# Side-chain preferences of an antibody Fv against a REM-1 domain

The target is the REM-1 domain of protein kinase C-like 2 from Schizosaccharomyces pombe.

Target sequence: NYDTPLTISKISFLLQQLEFKLSVEEQYRKGIEKMAKLYEREHDRRSIAEAEKKYVESAQKITLLKQALKRYHDLHIE

Starting Fv, numbered sequentially along its heavy (H:) and light (L:) chains: VH: QVQLVQSGAEVKKPGASVKVSCKASGYTSWHATMHWVRQAPGQGLEWMGYIVREVIEIKYNEKFKGKATMTSDTSASTAYMELSSLRSDDTAVYYCARGLIFSHRFHYWGQGTTVTVSS VL: DIVMTQSPSTLSASVGDRVTITCKASQSIDDDLAWYQQKPGKAPKLLISDADYLESGVPSRFSGSGSGTEFTLTISSLQPDDFATYFCQQDEGPPLTFGQGTKLEIK

Here is the predicted structure of the unmutated complex.
């Protein structure tokens, strides 16, 4: 038997997974923010640059996760 | 040392649009976060949102969704905020602001751009 | 949204006075609090970050304290340059919110 591409139960499962991944990534970003505050106070420019890179990468992941959530949420409601 | 210079004051009629610019100098990070803060006459400060580079992430205060559109041009070190369908209660000073890095506290502020909406 | 409430709204004082401004958060923000000074027609200036960290170039008569939900800004001996409006801001996370401001006036 072949699964249908967009069954209601598959959409619900994907939404649940995406919401979890978003939550984890948002917590990760908060950790980066806290470390950045320490680096700012110590004027550790190399660590600041690395933290900024990780922050931007996390921001990109969060944006993509939110876009995916909206797309599947719209399908689930229909 | 980072310096933020905003575009000049604007006087607009209701229904018009305005685009405020904020040019950064003295900072060379390829991933910069810029925040926008508004202050209506005699009022306090209201956070409007931030943008991380051109389109990597944009976060709006829900109050300003649909009213404000933030963009940026990293090659010109300039962030923009456009206000659409202006009303008299959009009259305010608009600031761009940023931390030393991406933090949510503001070490650097632009000088402010006064937008006046009057009929 | 985390609501930041300042008191008092207006404070009258004389040069040399010790003044204290308070800021209360509607939920715990640990030490994620900043204080700003704003003079008429000027952009705000960051004075204190992380509730108690005095920013570079800020006079030592300014100090901050608190954690969780209650925070204070203290000016130990008020100077003429200190008459301004003061704002607290939580930086725990978006939406970022400011207190309504405290106007410090000369008596």
């Amino acid at each position: 038997n072949y699964d249908t591409p967009l069954t209601i139960s598959k959409i619900s499962f994907l939404l649940q997974q995406l919401e979890f991944k978003l939550s984890v990534e948002e917590q990760y970003r908060k950790g980066i923010e806290k470390m950045a505050k320490l680096y700012e106070r110590e004027h550790d420019r190399r660590s600041i640059a690395e933290a900024e890179k990780k922050y931007v990468e996390s921001a990109q992941k969060i944006t993509l996760l939110k876009q995916a959530l909206k797309r599947y949420h719209d399908l689930h409601i229909e | 040392q980072v310096q933020l210079v905003q575009s000049g004051a604007e006087v607009k009629k209701p229904g018009a649009s305005v685009k405020v610019s904020c040019k950064a100098s003295g900072y060379t990070s390829w991933h910069a976060t810029m925040h926008w803060v508004r202050q209506a006459p005699g009022q306090g400060l209201e956070w409007m949102g931030y943008i991380v580079r051109e389109v990597i992430e944009i976060k709006y205060n829900e109050k300003f969704k649909g009213k404000a559109t933030m963009t940026s041009d990293t090659s010109a070190s300039t962030a923009y905020m456009e206000l659409s369908s202006l009303r008299s209660d959009d009259t305010a000073v608009y600031y761009c602001a940023r931390g030393l890095i991406f933090s949510h506290r503001f070490h650097y502020w632009g000088q402010g751009t006064t937008v006046t909406v009057s009929s | 949204d985390i609501v930041m409430t300042q008191s008092p709204s207006t404070l009258s004082a004389s040069v040399g006075d010790r003044v204290t401004i308070t800021c209360k958060a509607s939920q715990s923000i640990d030490d994620d609090l900043a204080w700003y000074q704003q003079k008429p027609g000027k952009a705000p200036k960051l004075l204190i970050s992380d509730a108690d960290y005095l920013e570079s170039g800020v006079p030592s008569r300014f100090s901050g304290s608190g954690s969780g939900t209650e925070f204070t800004l203290t000016i130990s001996s008020l100077q003429p340059d200190d008459f301004a409006t003061y704002f607290c801001q939580q930086d725990e996370g978006p939406p970022l919110t400011f207190g309504q401001g405290t106007k410090l006036e000369i008596k």

All structures and binding outcomes described here come from computation rather than measurement.

## The heavy-chain loops along the target's helices

The first variant swaps H:His31 to Ile, and predicted binding is essentially unchanged. The histidine rests against Glu52 and Val56 of the target, whose residues carry no prefix here. Isoleucine instead hydrogen-bonds to Glu52 through the backbone. New contacts nearby may offset polar contacts lost by CDR-H3, and the starting Fv remains the working design.

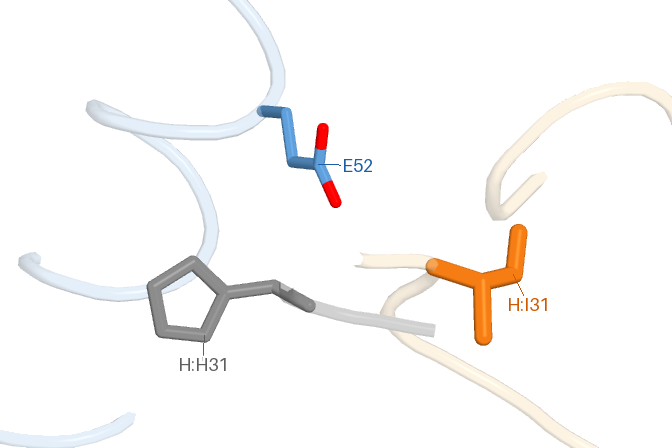
H:His31 to Ile beside Glu52, with the old binder laid onto the new pose, the old side chain in gray, the new in orange and the target in blue. Each close-up shows one of several predicted models, with close polar atoms joined by dashes; some don't hold up in repeat predictions, and the text doesn't count them.

Swapping H:Ser29 to Tyr, H:Trp30 to Arg and H:Ile101 to Ser together is predicted to boost binding. H:Tyr29 trades the serine's hydrogen bond to Glu52 for packing against Ile48, and H:Arg30 grazes Glu52 where tryptophan had no lasting contact. In CDR-H3, H:Ser101 gives up isoleucine's packing against Ala36, Glu40 and Ile48 and only skims the surface. No single swap can take the credit, and all three enter the working design.

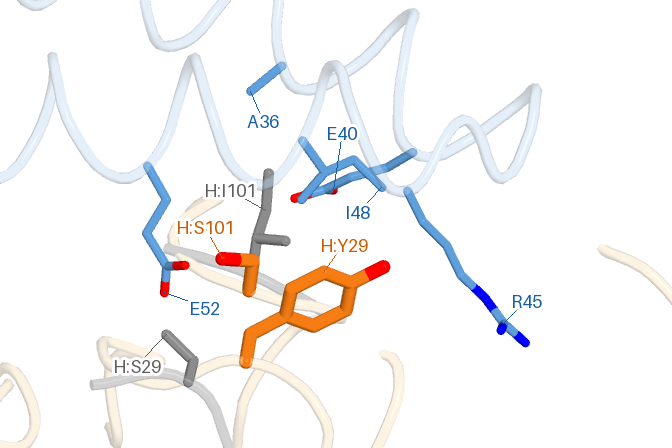
H:Ile101 to Ser and H:Ser29 to Tyr, with target residues Ala36, Glu40, Arg45, Ile48 and Glu52.

In CDR-H2, H:Ile56 to Gly comes out ahead in the prediction. The isoleucine only brushes Thr63, and glycine makes no persistent contact, but H:Val55 now settles against Ala59 and Gln60, and H:Glu57 against Ala59. Removing a little-used side chain plausibly lets its neighbours approach the helix. The glycine is kept.

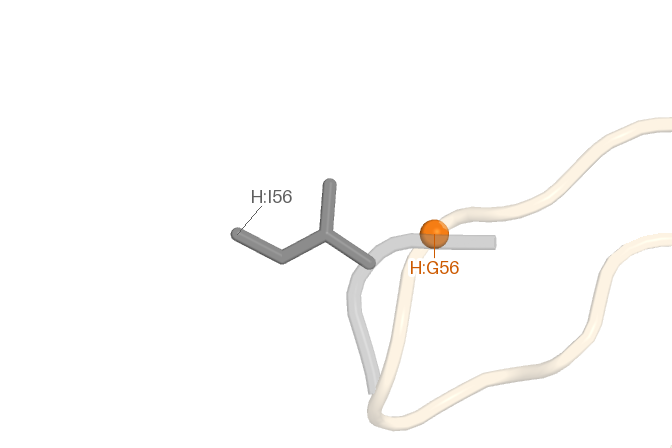
H:Ile56 to Gly, with no target residue near enough to be drawn.

H:Tyr29 to Leu makes no appreciable difference to predicted binding. Both side chains lie against Ile48, which suggests that this nonpolar contact needs no aromatic ring. Tyrosine stays.

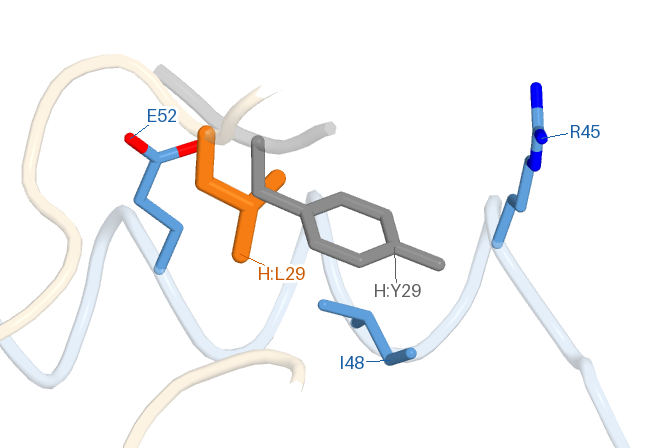
H:Tyr29 to Leu near the target's Arg45, Ile48 and Glu52.

With H:His31 to Ala, the prediction is level with the working design. Alanine preserves the backbone hydrogen bond and packing at Glu52, while H:Arg30 takes over the contact with Val56. The imidazole ring appears dispensable, though the swap is not adopted.

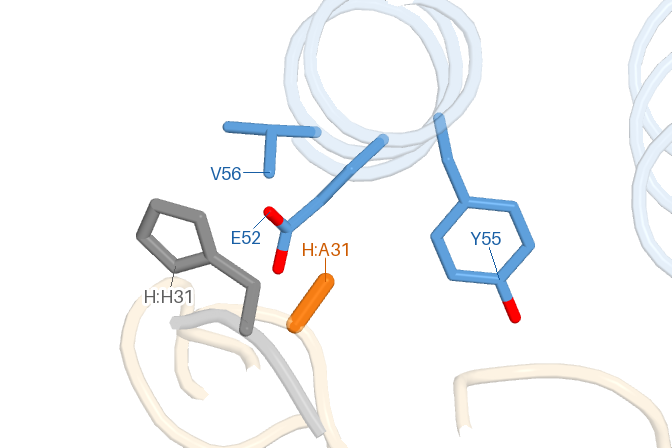
H:His31 to Ala with the target's Glu52, Tyr55 and Val56.

In CDR-H3, H:Ser101 to Phe is expected to hurt binding. In the working design, serine now hydrogen-bonds to Glu40 through both backbone and side chain, whereas phenylalanine simply leans on Glu40 and Ile48. Covering a carboxylate while removing its hydrogen-bond partner is probably costly, and serine is retained.

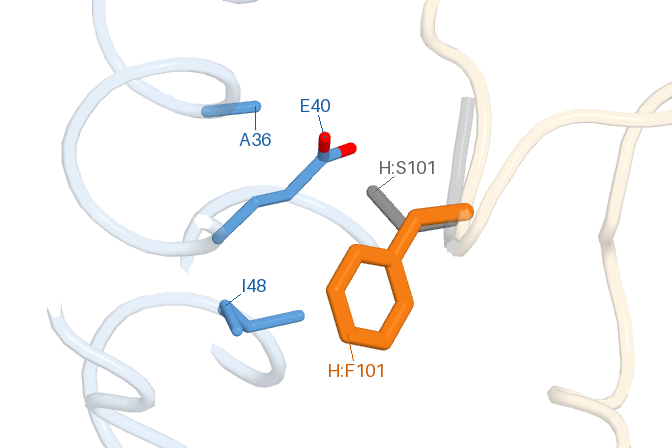
H:Ser101 to Phe beside the target's Ala36, Glu40 and Ile48.

The CDR-H2 swap H:Val52 to Met is neutral in the prediction. Either residue sits against Tyr55, so methionine's extra length seems to add little. The working design keeps valine.

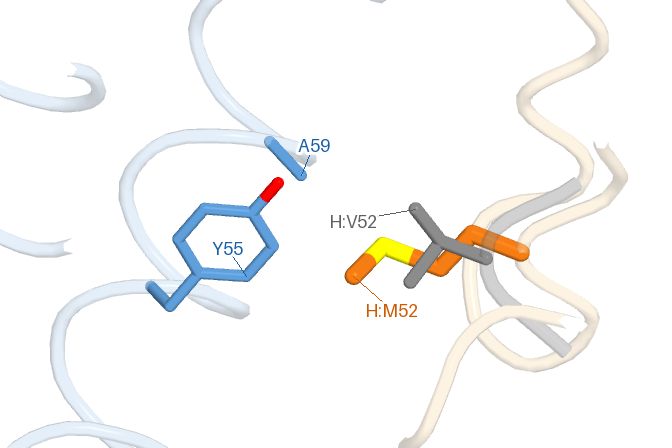
H:Val52 to Met with the target's Tyr55 and Ala59.

A variant combining H:Val52 to Leu, H:Val55 to Asn and H:Leu100 to His is predicted to bind worse. H:Leu52 still meets Tyr55 and H:His100 still meets Glu40, but H:Asn55 reaches only Val56, where valine also covered Ala59 and Gln60. Reduced nonpolar packing is a possible cause, although the effects of the swaps cannot be separated. None is carried forward.

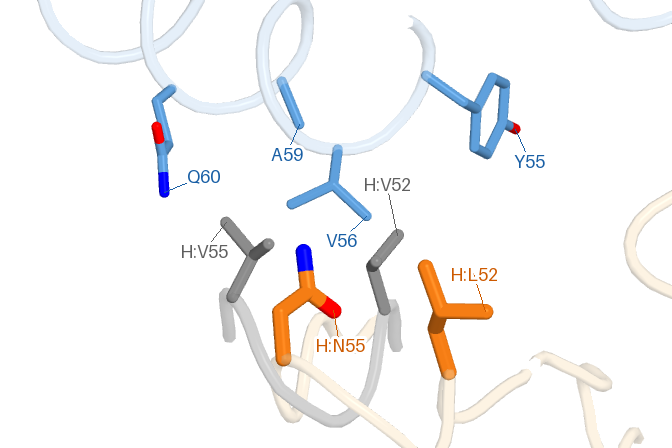
H:Val55 to Asn and H:Val52 to Leu, with target residues Tyr55, Val56, Ala59 and Gln60.

## CDR-H3 and CDR-H1 around Glu40 and Glu52

H:Arg105 to Tyr gives a predicted loss. Arginine lies against Lys37 despite their shared positive charge and forms a salt bridge with Glu40. Tyrosine removes the repulsion and hydrogen-bonds to Lys37, but the salt bridge disappears, as does a hydrogen bond from H:Ser103 to Glu40. Engaging Glu40 seems to matter more than relieving the repulsion, and arginine stays.

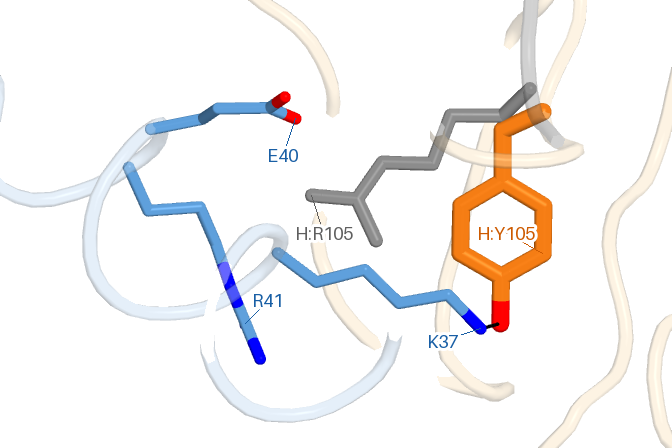
H:Arg105 to Tyr among the target's Lys37, Glu40 and Arg41.

Changing H:Tyr29 to Phe leaves predicted binding about where it was. The ring still contacts Ile48 and also reaches Glu52, implying that the hydroxyl contributes little. The working design is unchanged.

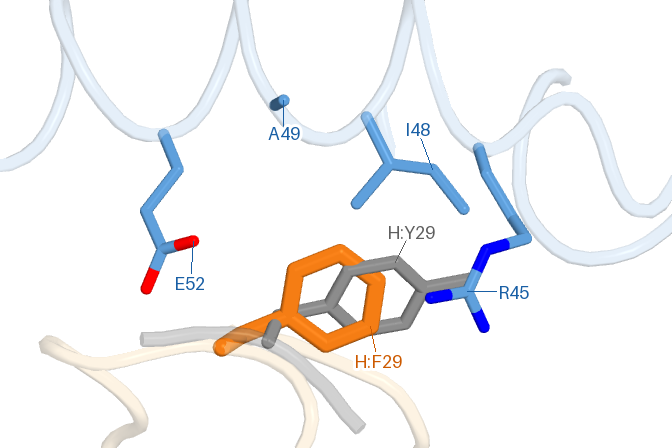
H:Tyr29 to Phe with the target's Arg45, Ile48, Ala49 and Glu52.

H:His31 to Leu is expected neither to help nor to hurt. Leucine holds on to Glu52 and exchanges Val56 for Tyr55. Every residue tried here keeps the backbone hydrogen bond to Glu52, which may explain the position's tolerance. Histidine remains.

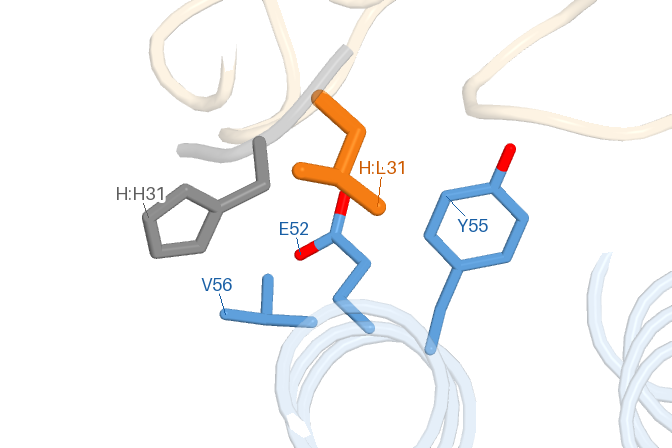
H:His31 to Leu near the target's Glu52, Tyr55 and Val56.

Swapping H:Phe102 to Ile brings a predicted gain. Phenylalanine occupies a patch formed by Ile32, Glu33, Ala36, Ala51, Glu52 and Tyr55. Isoleucine retains all but Glu33 and adds a backbone hydrogen bond to Glu40, perhaps because a smaller side chain lets the loop seat more closely. It joins the working design.

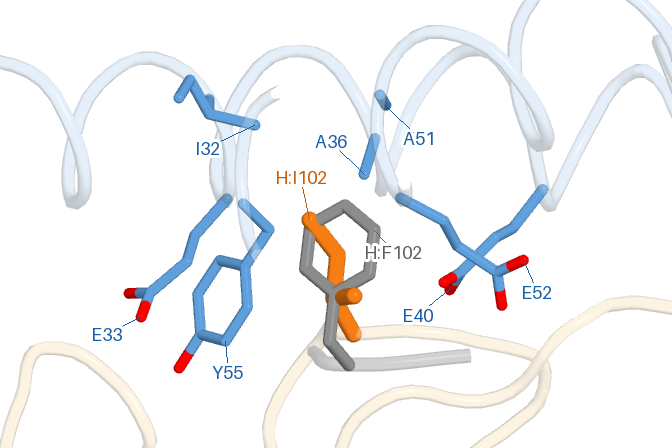
H:Phe102 to Ile amid the target's Ile32, Glu33, Ala36, Glu40, Ala51, Glu52 and Tyr55.

## Charged residues in the flanking loops

In CDR-L1, L:Asp32 to Gln is predicted to diminish binding. Aspartate forms salt bridges with Lys34 and Lys37, while neutral glutamine makes only glancing contact with them. This basic patch appears to call for a negative charge, and aspartate is retained.

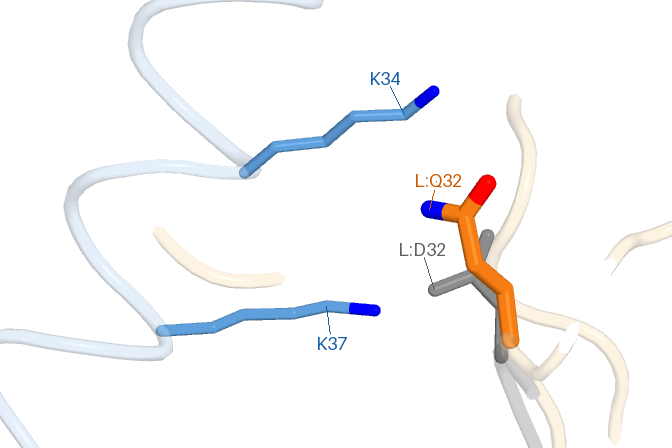
L:Asp32 to Gln beside the target's Lys34 and Lys37.

H:Glu57 to Leu comes out slightly behind in the prediction. Leucine keeps the contact with Ala59 and adds Ile62, but cannot replace the salt bridge to Arg29. The added packing may repay part of that loss. Glutamate stays.

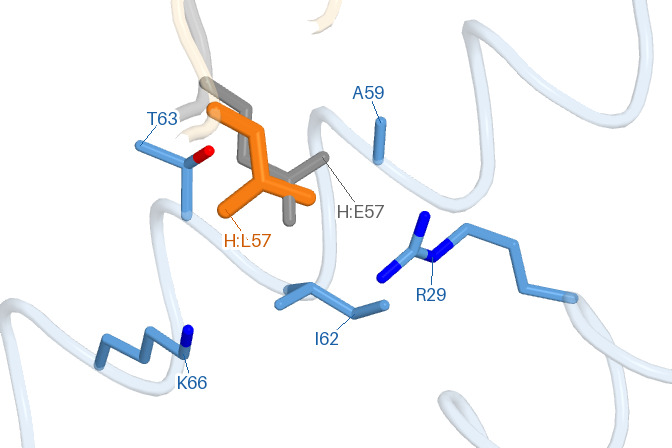
H:Glu57 to Leu with the target's Arg29, Ala59, Ile62, Thr63 and Lys66.

For H:Arg30 to Leu, the prediction shows no real change. Both residues hydrogen-bond to Glu52 through the backbone, an interaction that needs no charged side chain. Arginine remains in the working design.

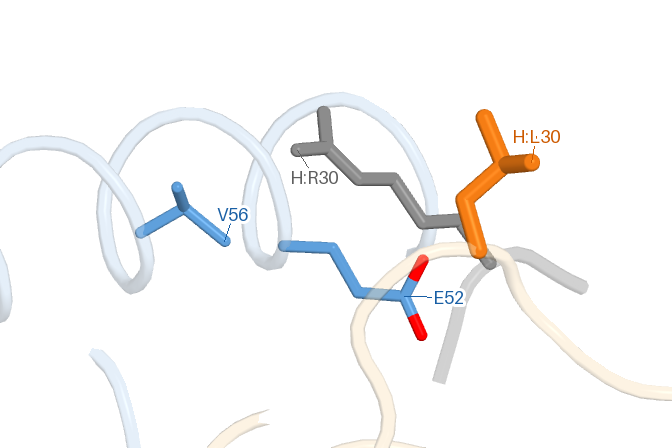
H:Arg30 to Leu near the target's Glu52 and Val56.

## CDR-H3 and the adjoining light chain

H:Ile102 to Leu is predicted to bind better and is carried forward. Leucine releases Ile32 but keeps Ala36, Ala51, Glu52, Tyr55 and the backbone bond to Glu40. Elsewhere, H:Ala32 gains a backbone hydrogen bond to Glu52, and H:Tyr50 a hydrogen bond to Tyr55. Since the two side chains are isomers, shape is the likely cause: branching farther from the backbone may help the surrounding loops fit.

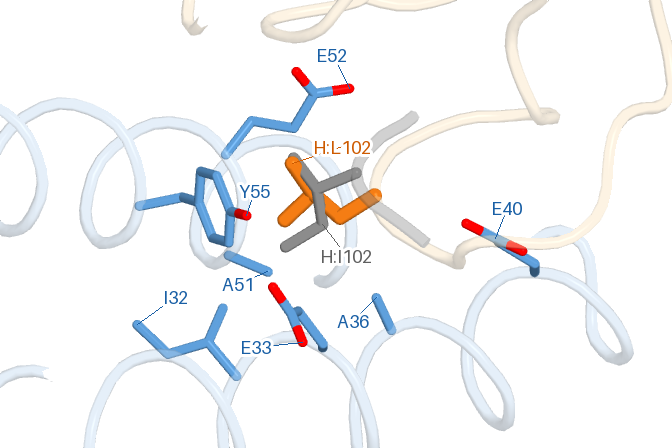
H:Ile102 to Leu amid the target's Ile32, Glu33, Ala36, Glu40, Ala51, Glu52 and Tyr55.

Together, H:His104 to Ser, H:Arg105 to Leu and L:Tyr53 to Thr produce a large predicted loss. Histidine's hydrogen bond to Glu33, arginine's salt bridge to Glu40 and tyrosine's packing against Arg41 all vanish, and the shorter replacements make little or no contact. H:Tyr29 also slips off Arg45 and Ile48. The loss cannot be assigned to any one swap, and none is kept.

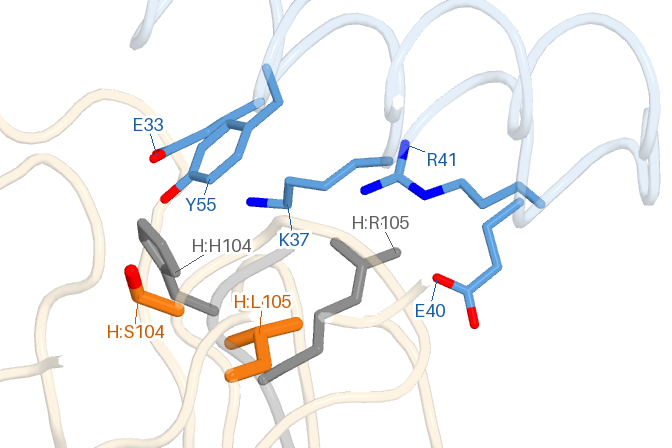
H:Arg105 to Leu and H:His104 to Ser, with target residues Glu33, Lys37, Glu40, Arg41 and Tyr55.

## The interface as a whole

The best design in the series differs from the start by H:Tyr29, H:Arg30, H:Gly56, H:Ser101 and H:Leu102. It is predicted to bind far better than the starting Fv, and its interface is modelled with confidence.

Its sequence is: VH: QVQLVQSGAEVKKPGASVKVSCKASGYTYRHATMHWVRQAPGQGLEWMGYIVREVGEIKYNEKFKGKATMTSDTSASTAYMELSSLRSDDTAVYYCARGLSLSHRFHYWGQGTTVTVSS VL: DIVMTQSPSTLSASVGDRVTITCKASQSIDDDLAWYQQKPGKAPKLLISDADYLESGVPSRFSGSGSGTEFTLTISSLQPDDFATYFCQQDEGPPLTFGQGTKLEIK

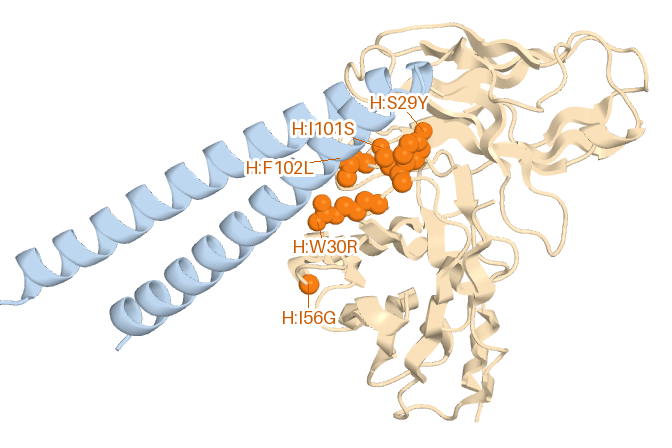
The whole final complex, with the target in pale blue, the binder in pale orange and side chains that differ from the start as orange spheres.

The predictions favor an interface centred on CDR-H3. At H:102, facing Ala36, Ala51 and Tyr55, they prefer a medium-sized aliphatic side chain, with leucine ahead of isoleucine and isoleucine ahead of phenylalanine. Glu40 appears best served by polar partners, namely hydrogen bonds from H:Ser101 and H:Ser103 and a salt bridge from H:Arg105, while H:His104 engages Glu33.

Around this centre, the predictions favor acidic residues opposite the target's basic ones, plainly for L:Asp32 at Lys37 and slightly for H:Glu57 at Arg29. They also prefer glycine to isoleucine at H:56, beside a valine at H:55 that lies against the helix. CDR-H1 is more permissive: tyrosine, phenylalanine and leucine serve about equally at H:29, and H:30 and H:31 tolerate the single swaps tried.

The changes to avoid, on these predictions, are aromatic replacements at H:101 or H:105 that sacrifice polar bonds to Glu40, removal of the negative charge at L:32, and shortening H:104, H:105 and L:53 together.